The starting design is an antibody Fv set against a glutaredoxin domain-containing protein from Caenorhabditis elegans.

Target sequence: MGGVTSKVNVDVVQEQVKKDPVVMYTKTSCTFCNRAKDLFSDVRVAYKEVNLDTLKASQPDDYLGIVNGLVYTTRQTSVPQIFVCGRFIGGYTELDALRNSGHLFEAIAQCTGENSPKE

Starting design: VH: QVQLVQSGAEVKKPGASVKVSCKASGYTFTDYYINWVRQATGQGLEWMGGMNPKDGLTGYAQKFQGRVTMTTNTAISTAYMELSSLRSEDTAVYYCVRYEEKRGSGGVYTISGPWGQGTLVTVSS VL: QSVLTQPPSASGTPGQRVTISCSGSSSNIEILTVSWYQQLPGTAPKLLIYSNNKRPSGVPDRFSGSKSGTSASLAIGGLQSEDEADYYCAALVKTGKITKVFGGGTRLTVL

This is the structural model for those sequences.
Amino acid sequence: MGGVTSKVNVDVVQEQVKKDPVVMYTKTSCTFCNRAKDLFSDVRVAYKEVNLDTLKASQPDDYLGIVNGLVYTTRQTSVPQIFVCGRFIGGYTELDALRNSGHLFEAIAQCTGENSPKE
Amino acid sequence: QVQLVQSGAEVKKPGASVKVSCKASGYTFTDYYINWVRQATGQGLEWMGGMNPKDGLTGYAQKFQGRVTMTTNTAISTAYMELSSLRSEDTAVYYCVRYEEKRGSGGVYTISGPWGQGTLVTVSS
Amino acid sequence: QSVLTQPPSASGTPGQRVTISCSGSSSNIEILTVSWYQQLPGTAPKLLIYSNNKRPSGVPDRFSGSKSGTSASLAIGGLQSEDEADYYCAALVKTGKITKVFGGGTRLTVL
Repeated sequence: MGGVTSKVNVDVVQEQVKKDPVVMYTKTSCTFCNRAKDLFSDVRVAYKEVNLDTLKASQPDDYLGIVNGLVYTTRQTSVPQIFVCGRFIGGYTELDALRNSGHLFEAIAQCTGENSPKE
Repeated sequence: QVQLVQSGAEVKKPGASVKVSCKASGYTFTDYYINWVRQATGQGLEWMGGMNPKDGLTGYAQKFQGRVTMTTNTAISTAYMELSSLRSEDTAVYYCVRYEEKRGSGGVYTISGPWGQGTLVTVSS
Repeated sequence: QSVLTQPPSASGTPGQRVTISCSGSSSNIEILTVSWYQQLPGTAPKLLIYSNNKRPSGVPDRFSGSKSGTSASLAIGGLQSEDEADYYCAALVKTGKITKVFGGGTRLTVL
């Protein structure tokens, strides 16, 4: 229970990350965000981008609650923050290590339509 | 015939390093990932990490980050795993294993194999 | 000690069906795509099951795999004396960073 200025919208974040098989939170001018986008392009995996700078500009009243909800969920403030099937898997470093060892599709196959058995 | 042949057994003292080789034959070396897995005597299997020989990029298990280095020499189709600052609990058989990620009509498959024959590394005082 | 728990041993008689389980060691551990390996004494592991339930070429259809929620199972029907081996599950797990983990292994004895 908090006032308007202390809002933490964990439920909003959880709803966002479940809408698409892969959801990535980013900022403008983020080098590792661009590398993660290149990685997903190279392996032909679609993702939903939630750019936090765009969110701050377009939805200023909701921004803080969503950012606080994201940090509460992941315990991280750095971007990118990557969710697969509603589950936080990490940032670019974690994604890249899975790709380089040949385990990326084990991580993303459960809910992506092109990469897993149909549900 | 696809084959991975590893270097011979090694005996090391604590604090030393070991470098195990894994020579591949019967396939295009740069088309497949190489992973490394170890097994302490009478115990289970433990994933150490892997790499893509095509670009030399690696992904290590967190437990080994900072102590393990995986490299290749593509001219001779050989992968290497080097483990530094050895301790007695590093005594194990070390395996290289080929991994393939394959896209097909039935989805994406991760297929391992073959495995190398294993290299016993013994760390003792 | 593995985050993937298997029974340490299993047994059966020739012709019987035996199952070997694999699950996260606590309720907050989630297992993703599962594979199973057979290790005969003195040999390297051999892949039996990939992608939860698929068999590579050359593996008899009496070996089958399944996955439900946070657990997976290997079933061996028509048990034969040559099935006496160690069996390992493997999966990606997340307890912090995502990583590849093998289960502790199950020693199968054919009585």

All structures and binding outcomes here come from evaluating computer models, and none is measured. Numbering runs sequentially along each chain, and binder residues are marked heavy or light.

The Fv sits mainly on the target's helical stretch from Glu94 to Ala107. Heavy Asn35, Trp47 and Tyr99 surround target His103, together with light Leu92 and Lys100. CDR-H2 meets target Asn100, CDR-H3 covers target Phe105, and the light chain forms salt bridges with target Arg87, Glu94 and Glu106. This design is the first baseline.

## Variant 1

Q: What does heavy p.Tyr33Val do in CDR-H1?

A: Computed binding goes up, and this becomes the baseline. Tyrosine lies against target Asn100, Ser101 and Gly102, while valine keeps the latter two. Elsewhere, heavy Asp55 gains a salt bridge to target Arg99, and heavy Arg103 reaches target Glu119 and the Arg44 backbone. The smaller side chain may let neighboring loops settle closer.

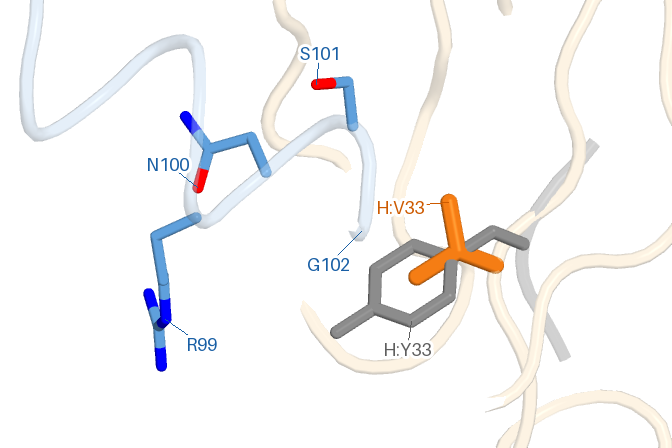
Heavy p.Tyr33Val, with the old side chain gray, the new one orange, and target Arg99 through Gly102 blue. In every panel, a dashed line is a polar contact in that particular model; some don't hold up in repeat predictions, and the text doesn't count them.

## Variant 2

Q: How does heavy p.Asp55Tyr fare in CDR-H2?

A: It is strongly disfavored by the calculation. Tyrosine touches target Arg99 and hydrogen-bonds to target Asp42, but gives up aspartate's salt bridge to Arg99. Heavy Val108 also loses target Ile108. The charge pair seems worth more than the new contacts.

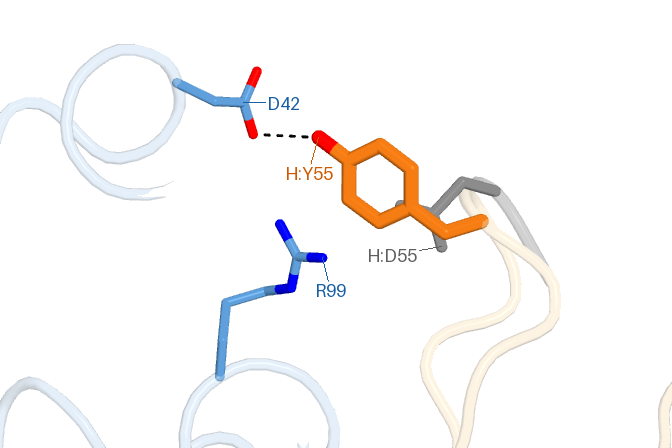
Heavy p.Asp55Tyr with target Asp42 and Arg99.

## Variant 3

Q: What follows from heavy p.Val108Thr in CDR-H3?

A: Computed binding drops sharply. Valine rests on target Phe105, Ile108 and Ala109, whereas threonine keeps only Phe105. Heavy Glu101 also loses hydrogen bonds to the target backbone at Leu104 and Phe105. The side chains are similar in size, so the hydroxyl probably suits this nonpolar patch poorly.

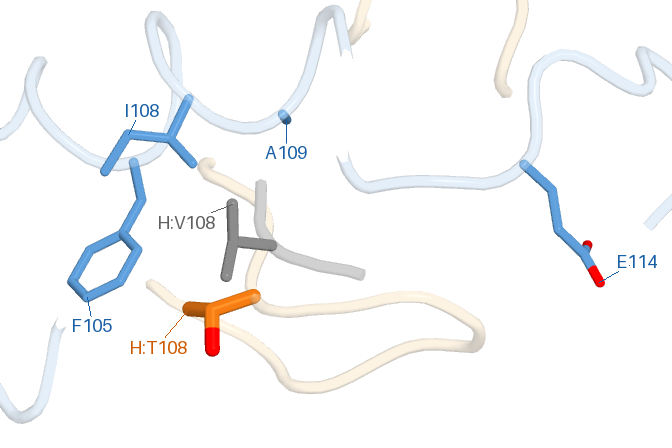
Heavy p.Val108Thr with target Phe105, Ile108 and Ala109.

## Variant 4

Q: What is the effect of heavy p.Tyr99Phe in CDR-H3?

A: The variant is expected to be a much weaker binder. Both rings contact target His103, so local packing does not explain this. Light Leu32 gains a backbone hydrogen bond to target Gln110, but heavy Arg103 and Val108 lose contacts, hinting that the hydroxyl helps position CDR-H3.

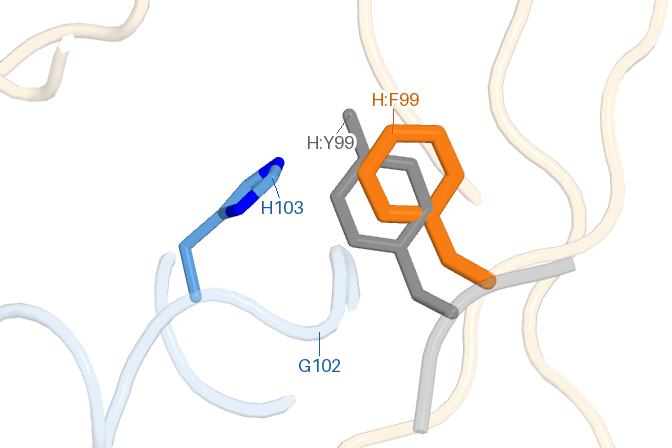
Heavy p.Tyr99Phe beside target Gly102 and His103.

## Variant 5

Q: How does light p.Glu30Tyr in CDR-L1 compare with the baseline?

A: The calculation disfavors it heavily. Glutamate forms a salt bridge with target Arg87, which neutral tyrosine cannot replace. That loss may matter, but the variant cannot be placed reliably, so its contacts are unknown.

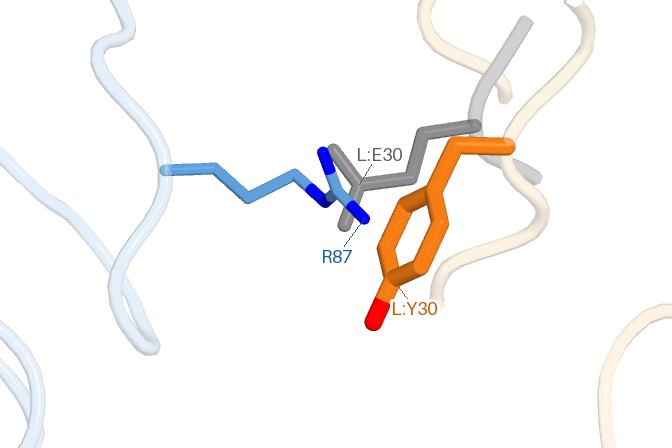
Light p.Glu30Tyr with target Arg87.

## Variant 6

Q: What happens with heavy p.Gly59Leu in CDR-H2?

A: Computed binding falls steeply. Glycine only grazes target Ala97, Asn100 and Ser101. Leucine's branched, nonpolar side chain may fit badly there, though the modelled complex is too uncertain to show it.

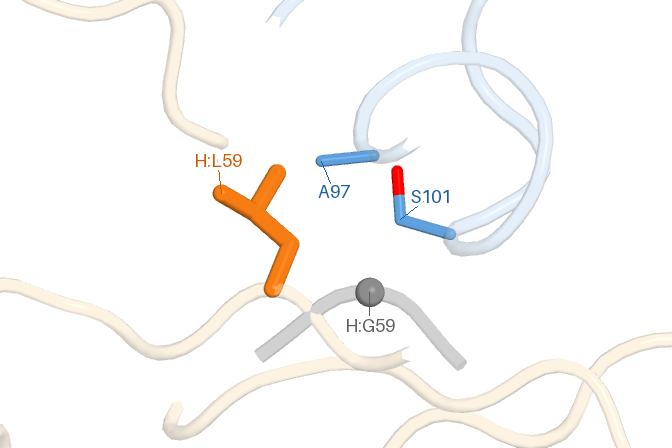
Heavy p.Gly59Leu with target Ala97 and Ser101.

## Variant 7

Q: What does heavy p.Leu57Lys change in CDR-H2?

A: It is favored by the calculation and becomes the baseline. Lysine keeps leucine's contact with target Asn100 but sits near the similarly charged target Arg99, and heavy Arg103 loses target Glu119. These contacts do not explain the gain.

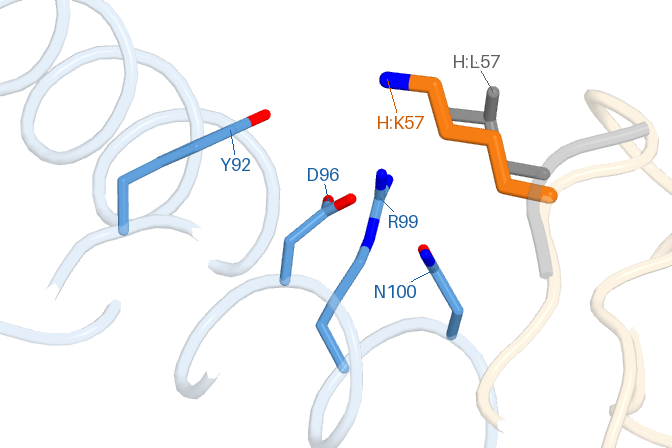
Heavy p.Leu57Lys with target Tyr92, Asp96, Arg99 and Asn100.

## Variant 8

Q: How does the design respond to heavy p.Gly50Ser in CDR-H2?

A: A far weaker binder is expected. Glycine lies at the edge of contact with target Asn100 and Ser101, and the serine variant yields no dependable arrangement. Even a small side chain may crowd this spot.

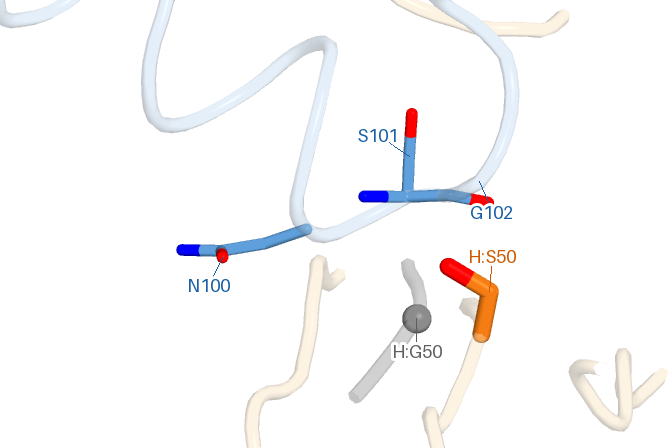
Heavy p.Gly50Ser with target Asn100, Ser101 and Gly102.

## Variant 9

Q: What comes of light p.Leu32Phe in CDR-L1?

A: Computed binding rises, and the mutation joins the baseline. Leucine touches target Arg87 and Ala107, while phenylalanine keeps Ala107 and light Ile31 takes up Arg87. Heavy Lys57 gains a salt bridge to target Asp96, and the heavy Val108 backbone bonds to target Thr112, although light Thr33 loses its hydrogen bond to target Glu106. The ring may shift how the whole Fv sits.

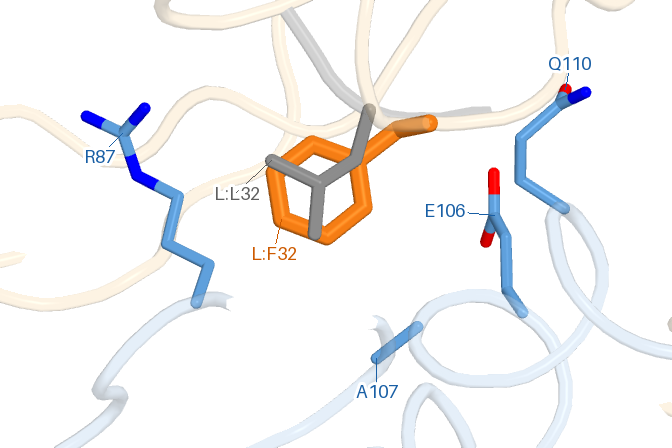
Light p.Leu32Phe with target Arg87, Glu106, Ala107 and Gln110.

## Variant 10

Q: How does light p.Ser27Thr fare in CDR-L1?

A: Computed binding is essentially unchanged, and the baseline keeps serine. Neither residue makes lasting contact with the target, which probably explains why an extra methyl group matters little.

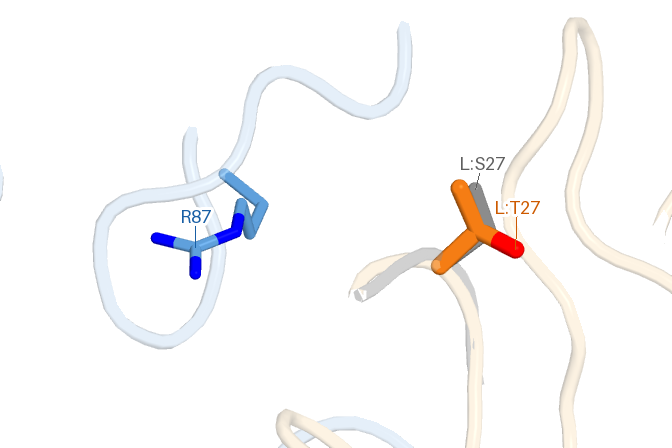
Light p.Ser27Thr with target Arg87.

## Variant 11

Q: What does heavy p.Gly50Asp do in CDR-H2?

A: It is strongly disfavored by the calculation. Glycine sits just beside target Asn100 and Ser101, and with aspartate the complex has no trustworthy placement. Since neutral serine also fares badly, lack of room is a likelier cause than charge alone.

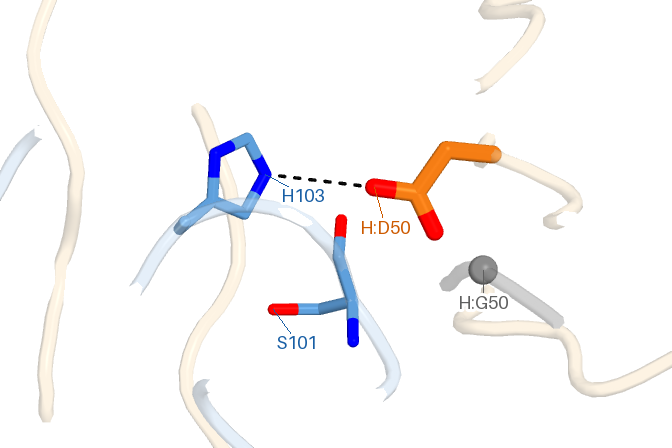
Heavy p.Gly50Asp with target Ser101 and His103.

## Variant 12

Q: What is the result of heavy p.Gly59Asp in CDR-H2?

A: The calculation rates it about level, so glycine stays. Aspartate turns glancing contacts with target Ala97 and Ser101 into packing and hydrogen-bonds to Ser101. Heavy Val33 gains target Asn100, while heavy Thr58 loses its bond to it. These changes may cancel. Because aspartate fits, leucine's penalty probably reflects shape or polarity more than simply having a side chain.

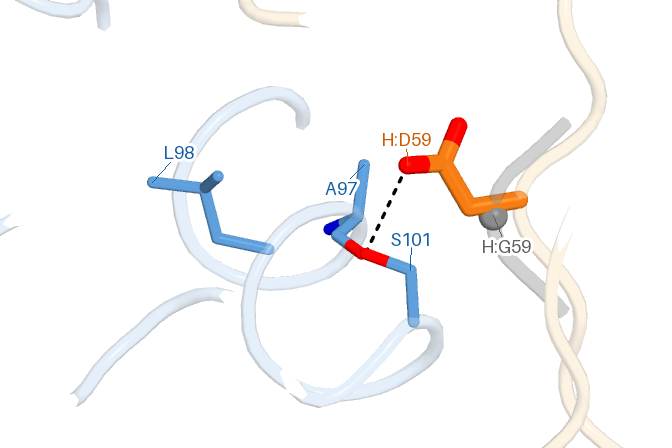
Heavy p.Gly59Asp with target Ala97, Leu98 and Ser101.

## Variant 13

Q: What happens with light p.Phe32Thr in CDR-L1?

A: Computed binding goes down. Phenylalanine rests on target Ala107, which threonine only brushes. Light Ile31 loses target Arg87, and hydrogen bonds to target Thr112 and Asn115 disappear. Taken with leucine, this suggests a preference for a large nonpolar side chain.

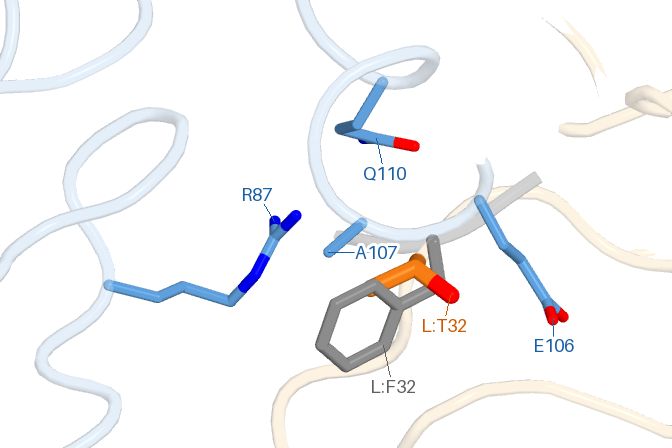
Light p.Phe32Thr with target Arg87, Glu106, Ala107 and Gln110.

## Variant 14

Q: How does light p.Leu92Asn in CDR-L3 compare with the baseline?

A: It is expected to bind much more weakly. Leucine fits against target His103, Glu106 and Ala107. A polar amide probably cannot replace that central packing, though the variant's position on the target is unresolved.

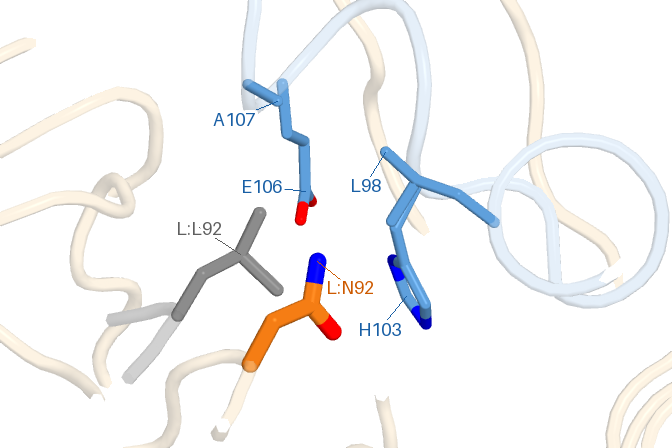
Light p.Leu92Asn with target Leu98, His103, Glu106 and Ala107.

## Variant 15

Q: What follows from heavy p.Tyr99Asp in CDR-H3?

A: Computed binding falls a long way. The ring that meets target His103 is gone, and no reliable complex emerges. Given the phenylalanine result, the position seems to need the whole tyrosine, hydroxyl included.

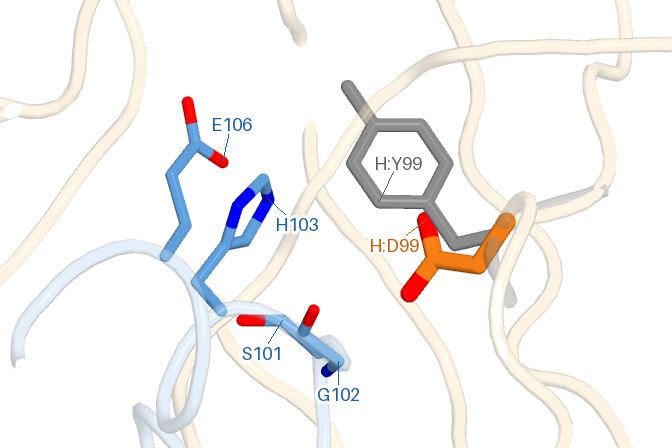
Heavy p.Tyr99Asp, laid onto the earlier design's pose, with target Ser101, Gly102, His103 and Glu106.

## Variant 16

Q: What is the effect of heavy p.Asn52His in CDR-H2?

A: Predicted binding holds about steady, and asparagine is retained. Both residues bond to target Asn100 backbone to backbone, which plausibly makes the side chain less important. Histidine's added contact with target Arg99 brings no clear benefit.

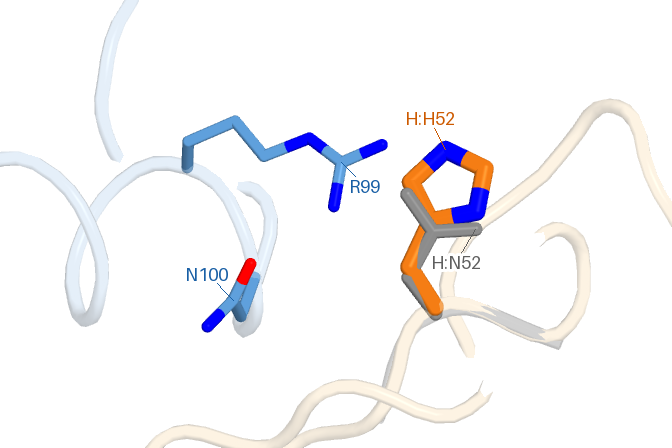
Heavy p.Asn52His with target Arg99 and Asn100.

## The resulting design

The best design carries heavy p.Tyr33Val + heavy p.Leu57Lys + light p.Leu32Phe. It is expected to be a much stronger binder than the start, and its interface is modelled with confidence.

Final design: VH: QVQLVQSGAEVKKPGASVKVSCKASGYTFTDYVINWVRQATGQGLEWMGGMNPKDGKTGYAQKFQGRVTMTTNTAISTAYMELSSLRSEDTAVYYCVRYEEKRGSGGVYTISGPWGQGTLVTVSS VL: QSVLTQPPSASGTPGQRVTISCSGSSSNIEIFTVSWYQQLPGTAPKLLIYSNNKRPSGVPDRFSGSKSGTSASLAIGGLQSEDEADYYCAALVKTGKITKVFGGGTRLTVL

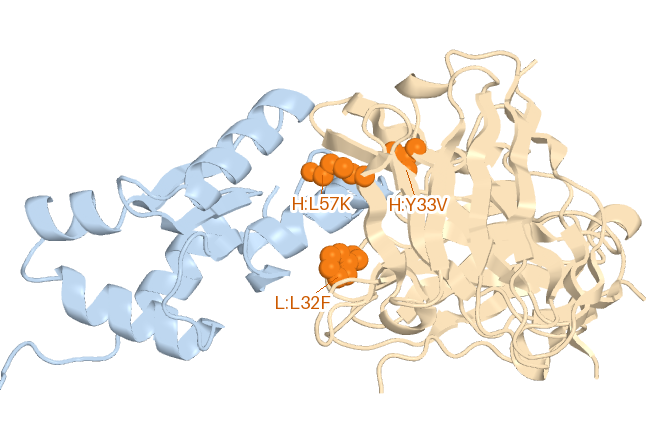
The whole final complex, with the target pale blue, the binder pale orange, and side chains that differ from the start as orange spheres.

## What this target wants

The predictions favor a closely packed center, with heavy Tyr99 and nonpolar light Leu92 against target His103, and nonpolar heavy Val108 on target Phe105, Ile108 and Ala109. Near target Ser101 they favor compact residues, namely heavy Gly50 and Val33, while target Ala107 is best matched by the larger light Phe32.

Around this center they favor charged side chains: heavy Asp55 by target Arg99, and heavy Lys57, which reaches target Asp96 in the final model. Light Glu30 is also preferred to tyrosine, although its initial salt bridge is absent from the final interface.

Light position 27 tolerates threonine, heavy 52 histidine and heavy 59 aspartate, without predicted gain. The calculations argue against polar replacements at the nonpolar contacts, adding a side chain at heavy 50, leucine at heavy 59, trading heavy Asp55 or light Glu30 for tyrosine, and stripping the hydroxyl or ring from heavy Tyr99.